The binder covers two kinds of surface on its target, an HPF/RaiA family ribosome-associated protein from an Omnitrophica bacterium: a helical face rich in lysine and arginine, and a C-terminal tail that mixes prolines and leucines with acidic residues. The binder is a 90-residue helical minibinder. Every structure and every effect on binding below is a computed estimate, plausible perhaps, but never measured.

Target sequence: MLNPLEVTFHDIHNHPKINEIIREKFEKVQTIAPDVTKVHVVIEKLSKHHQKANTACVRIDIKVPHLDDIFISEKCSEEEADLCKNVIKAFKRGKQLLREEIRRRRHRSRVPTSPEALLPDEKPEDTLVE

Starting binder sequence: SEEVKKEFEELLNSLNSDLREELEDFVDDFMRFTAELKEKKLNPTRRQFRRVYRYAVREKLPDFSPENQKVVLENYELVFEYLFSKWKSQ

This is the structural model for those sequences.
């Protein structure tokens, strides 16, 4: 059985707590999409292309058959607490996008409704014809 | 608004950690769904915002666990008031 979860640390300390959080959040992704084939989490330092010290990035790539690939990127600092916070944040966004893509795959051929399309209001007089 | 926030926090605290996270995910998903209204400088009335909320409960809430669905439906007005208050404060 292939393990869809892959975690990569590039130029940044591999904290065991971060790996525990990633595994917990990956299990939530599997619950949403049991057919997930890849969840690749990359935690990397951005010092080569950025002037700020302590800049890091959390990236997540989610692949599910028949869905568009899902990519999340969150910039943060190298501090363990901030990395943990941003891993959690990135997975929250990933789960949101995953739910949306699964709904689109299962949707009964209906075009997704934007929130703007829901705003038009009928005047009360228009609905009170007797 | 401060009273609505307190009541919502009490609801969250009454839930186990998994269900609490899922309710927070629903809130976050809704706020992200409605974020484009702010970007387009649209200012929905309370009635219009309730229509958006009703849509989300009908069409987005089913993507969540049956337990989370029950929590939102049993606390329908509190969740609406929290979301509307949160929307206005942005």
């Amino acid at each position: 059985m292939l393990n869809p979860l892959e975690v990569t640390f590039h130029d940044i300390h591999n904290h065991p707590k971060i790996n525990e959080i990633i595994r917990e959040k990956f299990e939530k992704v599997q619950t949403i999409a049991p057919d997930v084939t890849k969840v690749h989490v990359v935690i990397e330092k951005l010092s080569k292309h950025h002037q700020k010290a302590n800049t890091a990035c959390v990236r997540i790539d989610i692949k599910v058959p028949h869905l568009d690939d899902i990519f999340i990127s969150e910039k943060c600092s190298e501090e363990e607490a901030d990395l943990c916070k941003n891993v959690i944040k990135a997975f929250k966004r990933g789960k949101q996008l995953l739910r949306e893509e699964i709904r689109r795959r299962r949707h009964r051929s209906r075009v997704p409704t934007s929130p703007e399309a829901l705003l038009p209001d009928e005047k009360p007089e228009d609905t009170l014809v007797e | 608004s401060e009273e609505v926030k307190k009541e919502f926090e009490e609801l969250l605290n009454s839930l186990n950690s998994d269900l609490r996270e899922e309710l927070e995910d629903f809130v976050d998903d809704f706020m992200r769904f409605t974020a484009e209204l702010k970007e387009k400088k649209l200012n929905p009335t309370r009635r219009q915002f309730r229509r958006v909320y009703r849509y989300a409960v009908r069409e987005k809430l089913p993507d969540f666990s049956p337990e989370n669905q029950k929590v939102v439906l049993e606390n329908y007005e509190l969740v609406f008031e929290y979301l509307f208050s949160k929307w206005k404060s942005q």

Each candidate is made from the running best, initially the starting binder, and compared with it. Substitutions always refer to the binder.

Problem: D28G, L42V and Q48N are made together. Binder D28 in helix 2 forms a salt bridge with target K92, loop residue L42 rests on target E116, and Q48 in helix 3 lies against target L119 and hydrogen-bonds to its backbone. Is this likely to harm binding?

Solution: Yes, it is predicted to be harmful, and the starting binder stays. No reliable bound structure emerges. Each side chain gets shorter and may fall short of its partner, while glycine also tends to loosen a helix.

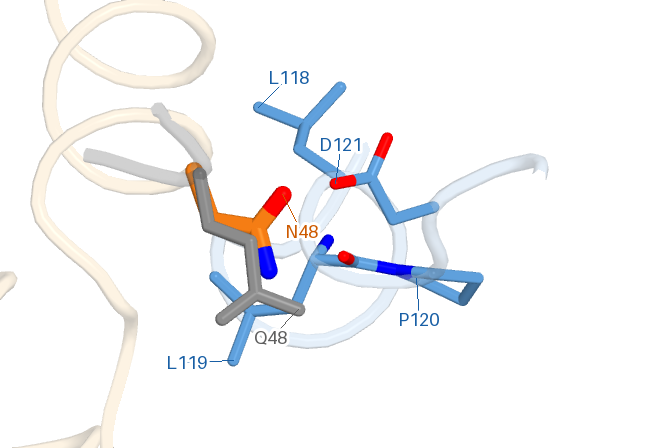
Q48N is laid onto the earlier design's pose near target L118, L119 and P120, with the old side chain gray, the new one orange and target residues blue. Here and below, any dashes link polar atoms that lie close in one sampled model; the text counts only contacts that most of the models share.

Problem: Consider E21L, R32K, Q48M and R51E. In helix 2, binder E21 pairs with target K25 and K95, and R32 hydrogen-bonds to target Q96 near R93. In helix 3, Q48 holds target L119, and R51 grazes target L118 through D121. Does the association become less stable?

Solution: Yes, much less stable in the prediction, and the candidate is dropped. Its placement is uncertain. Leucine cannot form the salt bridges of E21, and E51 would bring negative charge toward an acidic tail, though neither effect is isolated.

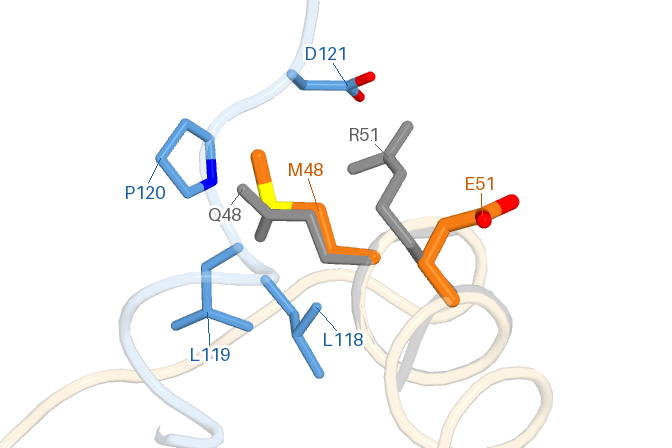
Q48M and R51E are overlaid on the earlier pose beside target L118 through D121.

Problem: R32L, E36M and L42Y replace the binder arginine on target Q96, a helix 2 glutamate on target P115 near E116, and the loop leucine on target E116. In what direction, if any, would binding move?

Solution: Predicted binding moves sharply downward, so none is kept. The complex is too uncertain to read contacts from. Removing the like charges facing target R93 and E116 evidently does not make up for whatever else is lost.

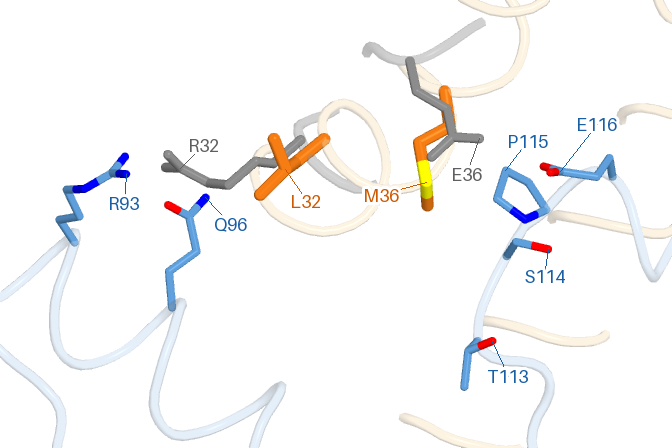
E36M and R32L are shown with target R93, Q96, P115 and E116.

Problem: A candidate carries D18R, D25F and R51I. In helix 2, binder D18 pairs with target K28 and binder D25 with target K95, while R51 brushes the target's tail. A colleague expects poorer binding than the running best. Is that so?

Solution: The prediction agrees with your colleague, and the candidate is set aside without a dependable binding mode. A plausible cause is that acids facing lysines are removed, one giving way to a repelling positive charge.

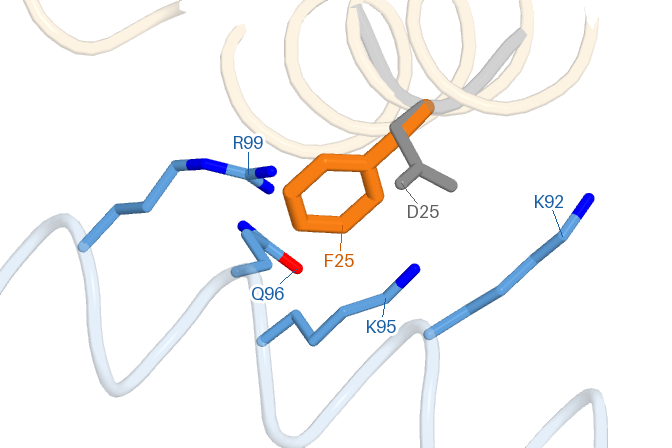
D25F is placed on the earlier pose among target K92, K95, Q96 and R99.

Problem: D28F alone replaces the helix 2 aspartate that pairs with target K92. Does it sacrifice binding strength?

Solution: No, predicted strength improves, and this becomes the running best. Binder F28 lies against target K92, R93 and Q96, and binder D25 picks up a salt bridge to K92. Lysine and arginine have long hydrocarbon stems, so the ring probably gains packing while a neighbor takes over the charge pairing.

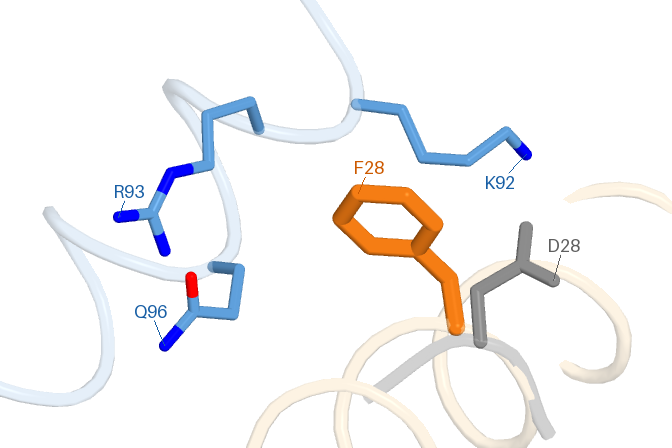
D28F is shown with target K92, R93 and Q96.

Problem: Next come D25W, R51D and Y55T. Binder D25 now pairs with target K92 and K95. In helix 3, R51 hydrogen-bonds to the backbone of target L118, and Y55 covers that leucine. Are these likely to be harmful?

Solution: Yes, very harmful by prediction, and they are discarded. No convincing complex forms in the model. The loss may be shared, since tryptophan cannot neutralize lysines and the shorter residues offer the target's tail less to hold.

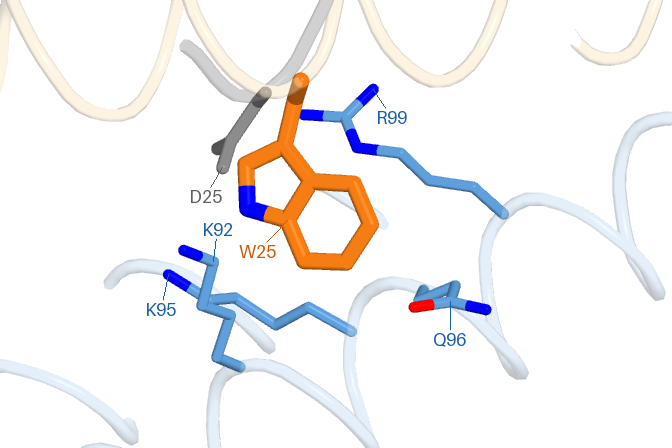
D25W is shown amid target K92, K95, Q96 and R99.

Problem: F33Y adds a hydroxyl to the helix 2 ring that sits against target S114, P115 and L118. Does it make the association less stable?

Solution: Yes, computed stability falls greatly, and F33 stays. The binder has no well-defined position. The hydroxyl may be awkward to accommodate in this design's largely nonpolar contact, but there is no trustworthy structure to confirm that.

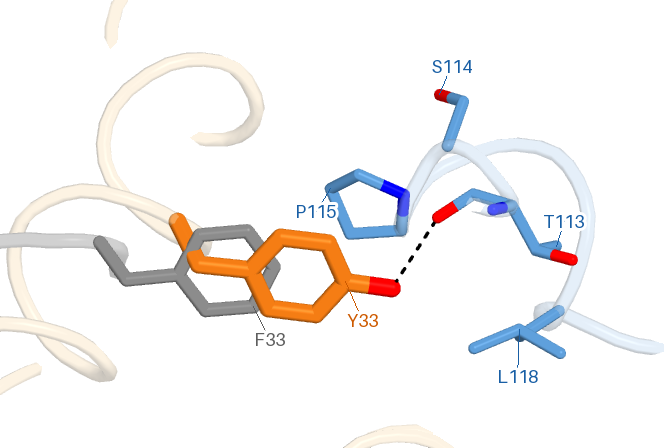
F33Y is shown beside target T113, S114, P115 and L118.

Problem: K60N changes a helix 3 lysine that lies along target R103 despite their matching charges. Which way, if any, would binding move?

Solution: Steeply downward in the prediction, so K60 is retained. The docking becomes uncertain. Packing by the lysine's long stem may matter more than the repulsion, and asparagine is probably too short to supply it.

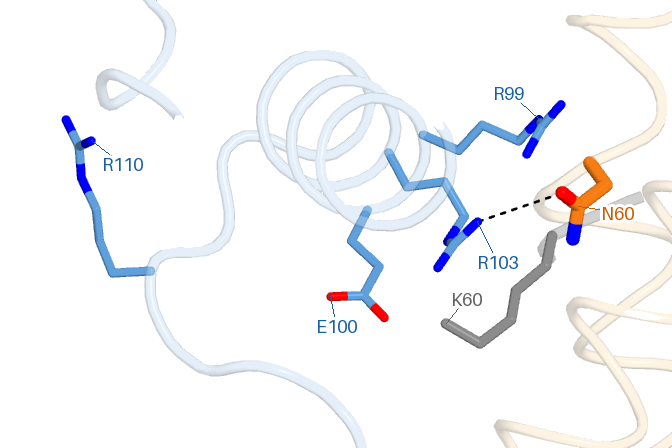
K60N is shown near target R99, E100, R103 and R110.

Problem: D29E lengthens a helix 2 acid that touches target Q96. Is a colleague justified in expecting it to bind more poorly than the running best?

Solution: No, predicted binding is comparable, and the running best is unchanged. Binder E29 pairs with target R103 but sits against the like-charged E100. The binder shifts, bringing its E21 and D25 onto target R99 while giving up salt bridges from D18 to target K28, E21 to target K25 and D25 to target K92. Gains and losses appear to cancel.

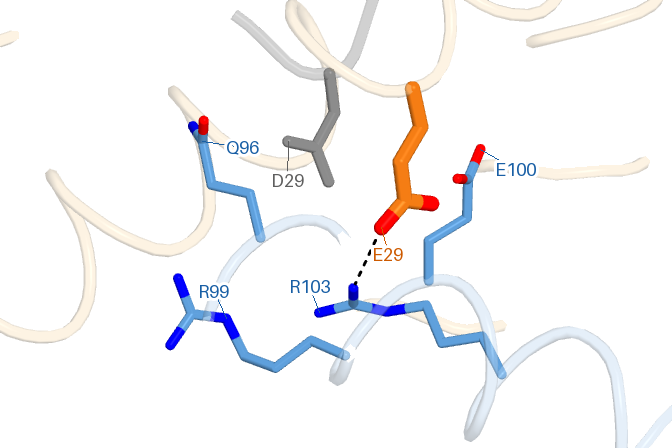
D29E is shown with target Q96, R99, E100 and R103.

Problem: E21D, F33Q and E36N all fall in helix 2. Binder E21 pairs with target K25 and K95 near target E24, F33 contacts target S114, P115 and L118, and E36 leans on P115. Is binding strength sacrificed?

Solution: Yes, a great deal of predicted strength is lost, and the set is rejected. The model cannot settle on an arrangement. Shorter reach toward the lysines and less nonpolar surface against the tail could both contribute.

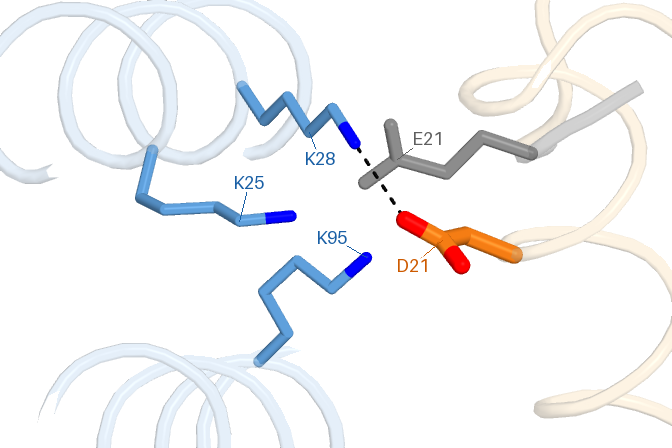
E21D is shown with target K25, K28 and K95.

Problem: Now E21D is made alone, keeping the charge that pairs with target K25 and K95. Is it likely to be harmful?

Solution: Yes, the predicted harm is severe, and E21 stays. Again no reliable complex appears, so this substitution is enough to cause a large loss by itself. Aspartate is one methylene shorter and probably cannot span the lysines, and it is also less favorable in a helix.

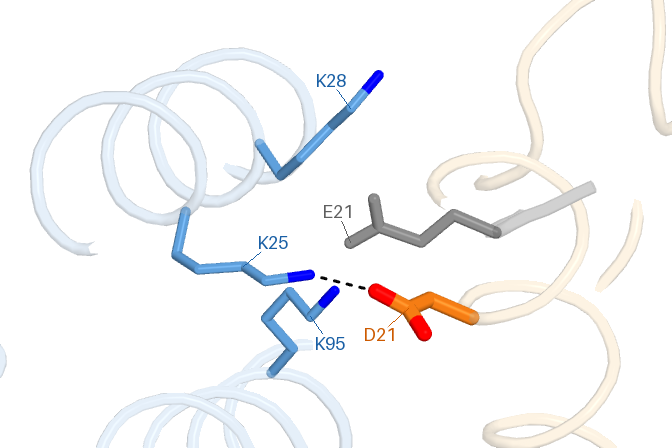
E21D on its own is shown facing target K25, K28 and K95.

Problem: F33I puts a branched aliphatic side chain in place of the ring on target S114, P115 and L118. Does the association become less stable?

Solution: Yes, far less stable as modelled, with no clear bound position, and F33 is kept. Being hydrophobic seems insufficient here, as isoleucine lacks the broad face that a ring can lay against proline.

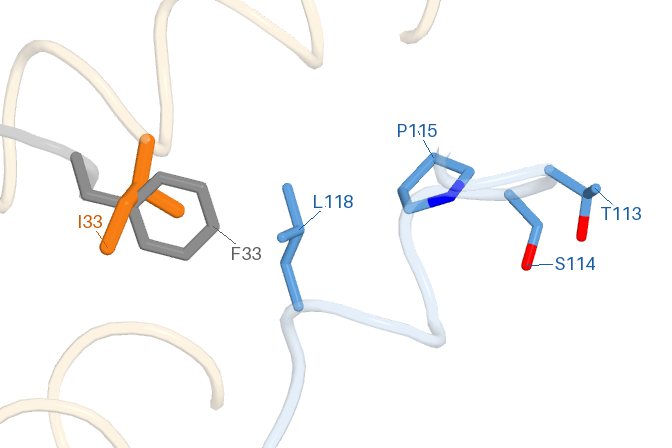
F33I is shown next to target T113, S114, P115 and L118.

Problem: F28I makes the same exchange at the binder ring lying on target K92, R93 and Q96. In what direction, if any, does binding move?

Solution: Far downward, by prediction, so F28 remains. The binder's placement is again in doubt. Isoleucine branches close to the backbone and may be unable to spread across those long side chains.

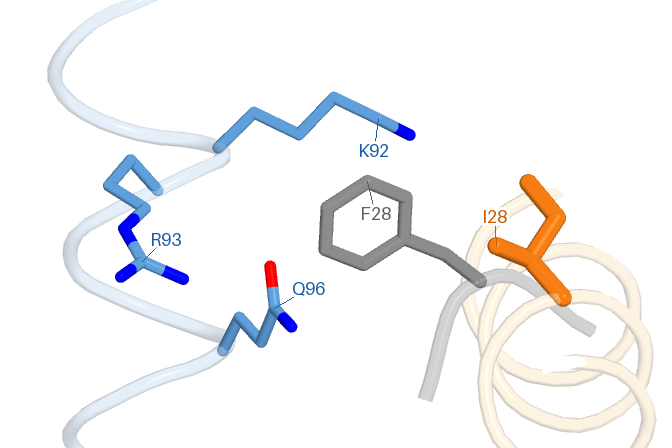
F28I is shown against target K92, R93 and Q96.

Problem: A candidate combines D18N, D29E, F33W and K60F. Binder D18 pairs with target K28, D29 touches target Q96, F33 rests on target S114, P115 and L118, and K60 runs along target R103. My colleague expects poorer binding than the running best. Would you agree?

Solution: No, it is predicted to bind much more strongly and becomes the running best. Binder N18 hydrogen-bonds to target K28, and E29 adds a salt bridge to target R99. W33 keeps the old packing and hydrogen-bonds to the backbone of target T113, while F60 lies on R103 without repelling it. Elsewhere, binder R32 gains a hydrogen bond to target Q96 and F28 leaves target R93. The larger ring and the relieved repulsion are plausible contributors, but credit cannot be divided, and D29E alone was neutral.

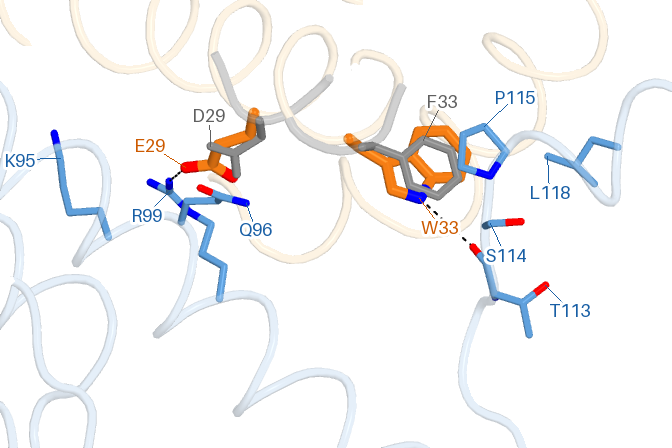
F33W and D29E are shown with target Q96, R99, T113, P115 and L118.

Problem: Take E21D, D25R, F28M and Y55Q. Binder E21 now pairs with target K25, K28 and K95, and binder D25 with target K92, K95 and R99. F28 sits on target K92, and Y55 on target P112 and L118. Does this sacrifice strength?

Solution: Yes, heavily in the prediction, and nothing is carried forward. No credible docking is found. E21D was already costly alone, and arginine at binder position 25 would face a cluster of positive charges.

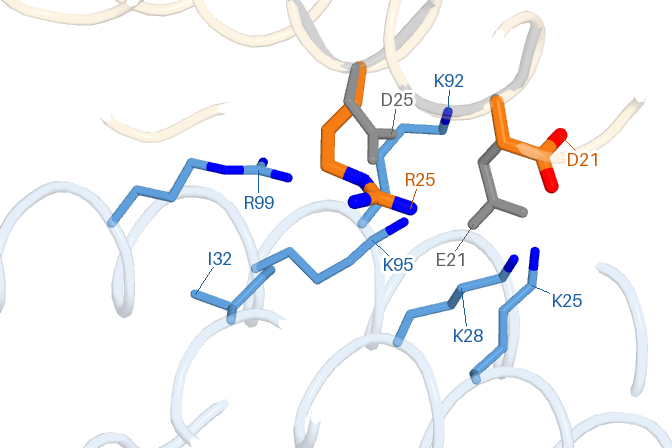
D25R and E21D are superimposed on the earlier pose near target K25, K28, K92, K95 and R99.

Problem: K40N, P62I and W87F are made together. Binder K40 in helix 2 pairs with target E116, whereas P62 in helix 3 and W87 in helix 4 have no lasting target contact. Is this likely to harm binding?

Solution: No, it is predicted to help, and this is the new running best. Binder N40 hydrogen-bonds to target E116, I62 just brushes target R106, and F87 stays clear of the target. Binder E59 gains a hydrogen bond to target H107, and the D63 backbone gains one to target R99. Binder D25 loses its salt bridge to R99, and R32 its packing on target Q96. Replacing proline may steady helix 3, though the contacts do not clearly explain the gain.

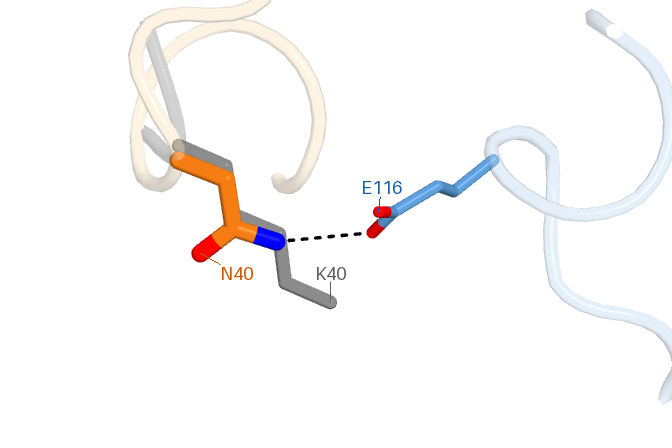
K40N is shown with target E116.

Problem: Consider E29D, R32N, W33Y and F60Y. Binder E29 contacts target Q96 and R99, R32 lies on target R93, W33 engages target T113, P115 and L118, and F60 covers target R103. Does the association become less stable?

Solution: Yes, predicted stability drops greatly, and the candidate is dropped. Binder D29 keeps its partners and Y60 adds target P112, but N32 only skims target R93 and Q96. Y33 holds T113 and P115 yet loses L118. Despite some new contacts elsewhere, the links from binder R51 to target D126, E59 to target H107 and the D63 backbone to target R99 disappear. Thinner packing may be responsible, with no single substitution isolated.

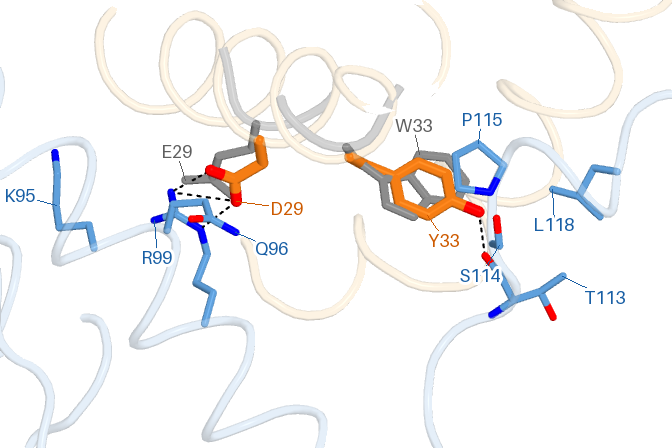
W33Y and E29D are shown with target Q96, R99, T113, P115 and L118.

Problem: D63E lengthens a helix 3 acid that pairs with target R103 and R106, rests on target R99 and hydrogen-bonds to it through the backbone. Which way, if any, does binding move?

Solution: Downward in the prediction, so D63 stays. Binder E63 lies against target R99, I102 and R103 and keeps the R106 salt bridge, but loses the one to R103 and the backbone hydrogen bond. The longer chain probably carries its charge past the best spot between the arginines.

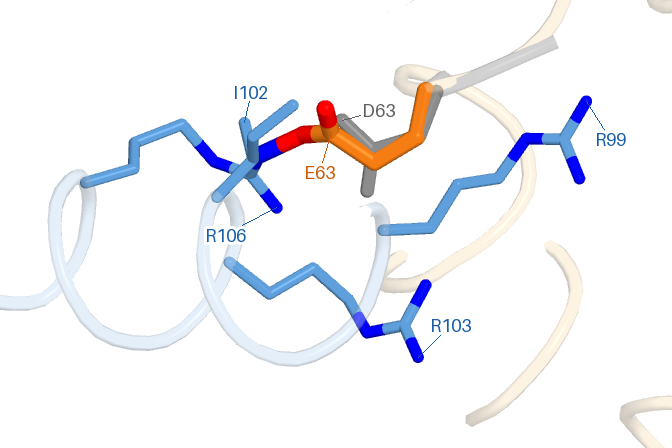
D63E is shown among target R99, I102, R103 and R106.

Problem: A candidate carries E24Y, L37I, V52L and Y55Q. In helix 2, binder E24 grazes target K92, and L37 contacts target P115, E116 and L119. In helix 3, V52 and Y55 touch target L118, with Y55 also hydrogen-bonding to target T113. Is my colleague right to expect poorer binding than the running best?

Solution: Yes, predicted binding is much poorer, and the candidate is not kept. Binder Y24, I37 and Q55 make no persistent contact, and L52 only brushes target T113 and L118. The binder shifts, its L42 reaching L118 while W33 loses T113 and P115 and D25 loses target K92. Together the substitutions seem to spoil the surface that cradles the tail.

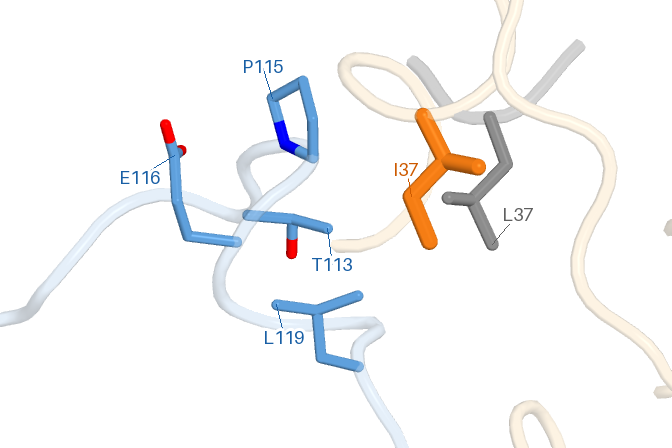
L37I is shown with target T113, P115, E116 and L119.

The best design overall carries D18N, D28F, D29E, F33W, K40N, K60F, P62I and W87F. It is predicted to bind far better than the start, with a confidently modelled interface.

Final binder sequence: SEEVKKEFEELLNSLNSNLREELEDFVFEFMRWTAELKENKLNPTRRQFRRVYRYAVREFLIDFSPENQKVVLENYELVFEYLFSKFKSQ

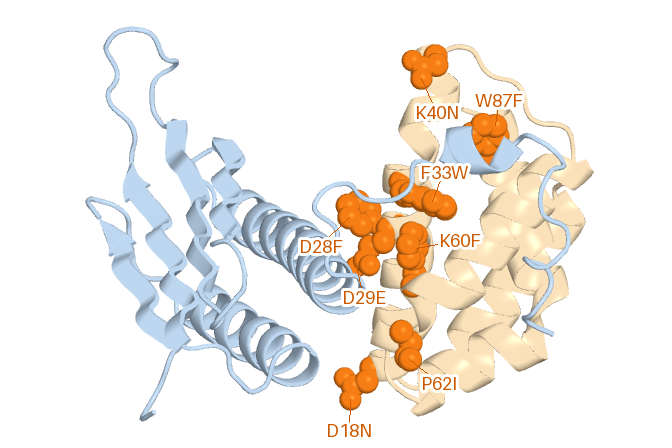
The final complex shows the target in pale blue and the binder in pale orange, with side chains that differ from the start as orange spheres.

Against the target's basic helices, the predictions favor acids of the proper length: glutamate at binder position 21 for target K25, K28 and K95, and aspartate at 63 for target R103 and R106. Binder D25 and E29 complete this surface by pairing with target K92, K95 and R99. The long stems of the target's basic residues also accept rings, with binder F28 on K92 and Q96 and, less directly tested, F60 on R103.

Against the tail, the predictions favor a broad aromatic side chain at binder position 33, tryptophan in the best design, to cover target P115 and L118 and hydrogen-bond to the T113 backbone. Binder L37, L42, V52 and Y55 supply the surrounding packing, while Q48 and R51 hold the tail's backbone and R51 meets target D121 and D126. These supporting positions were changed only in groups, so their individual worth is less certain.

The predictions argue against shortening binder position 21 or 60, lengthening 63, placing isoleucine at 28 or 33, and using tyrosine at 33. Sets of substitutions that remove the acid at 25 also fare poorly. On this target, matching a residue's charge or hydrophobicity appears insufficient unless its reach and shape fit too.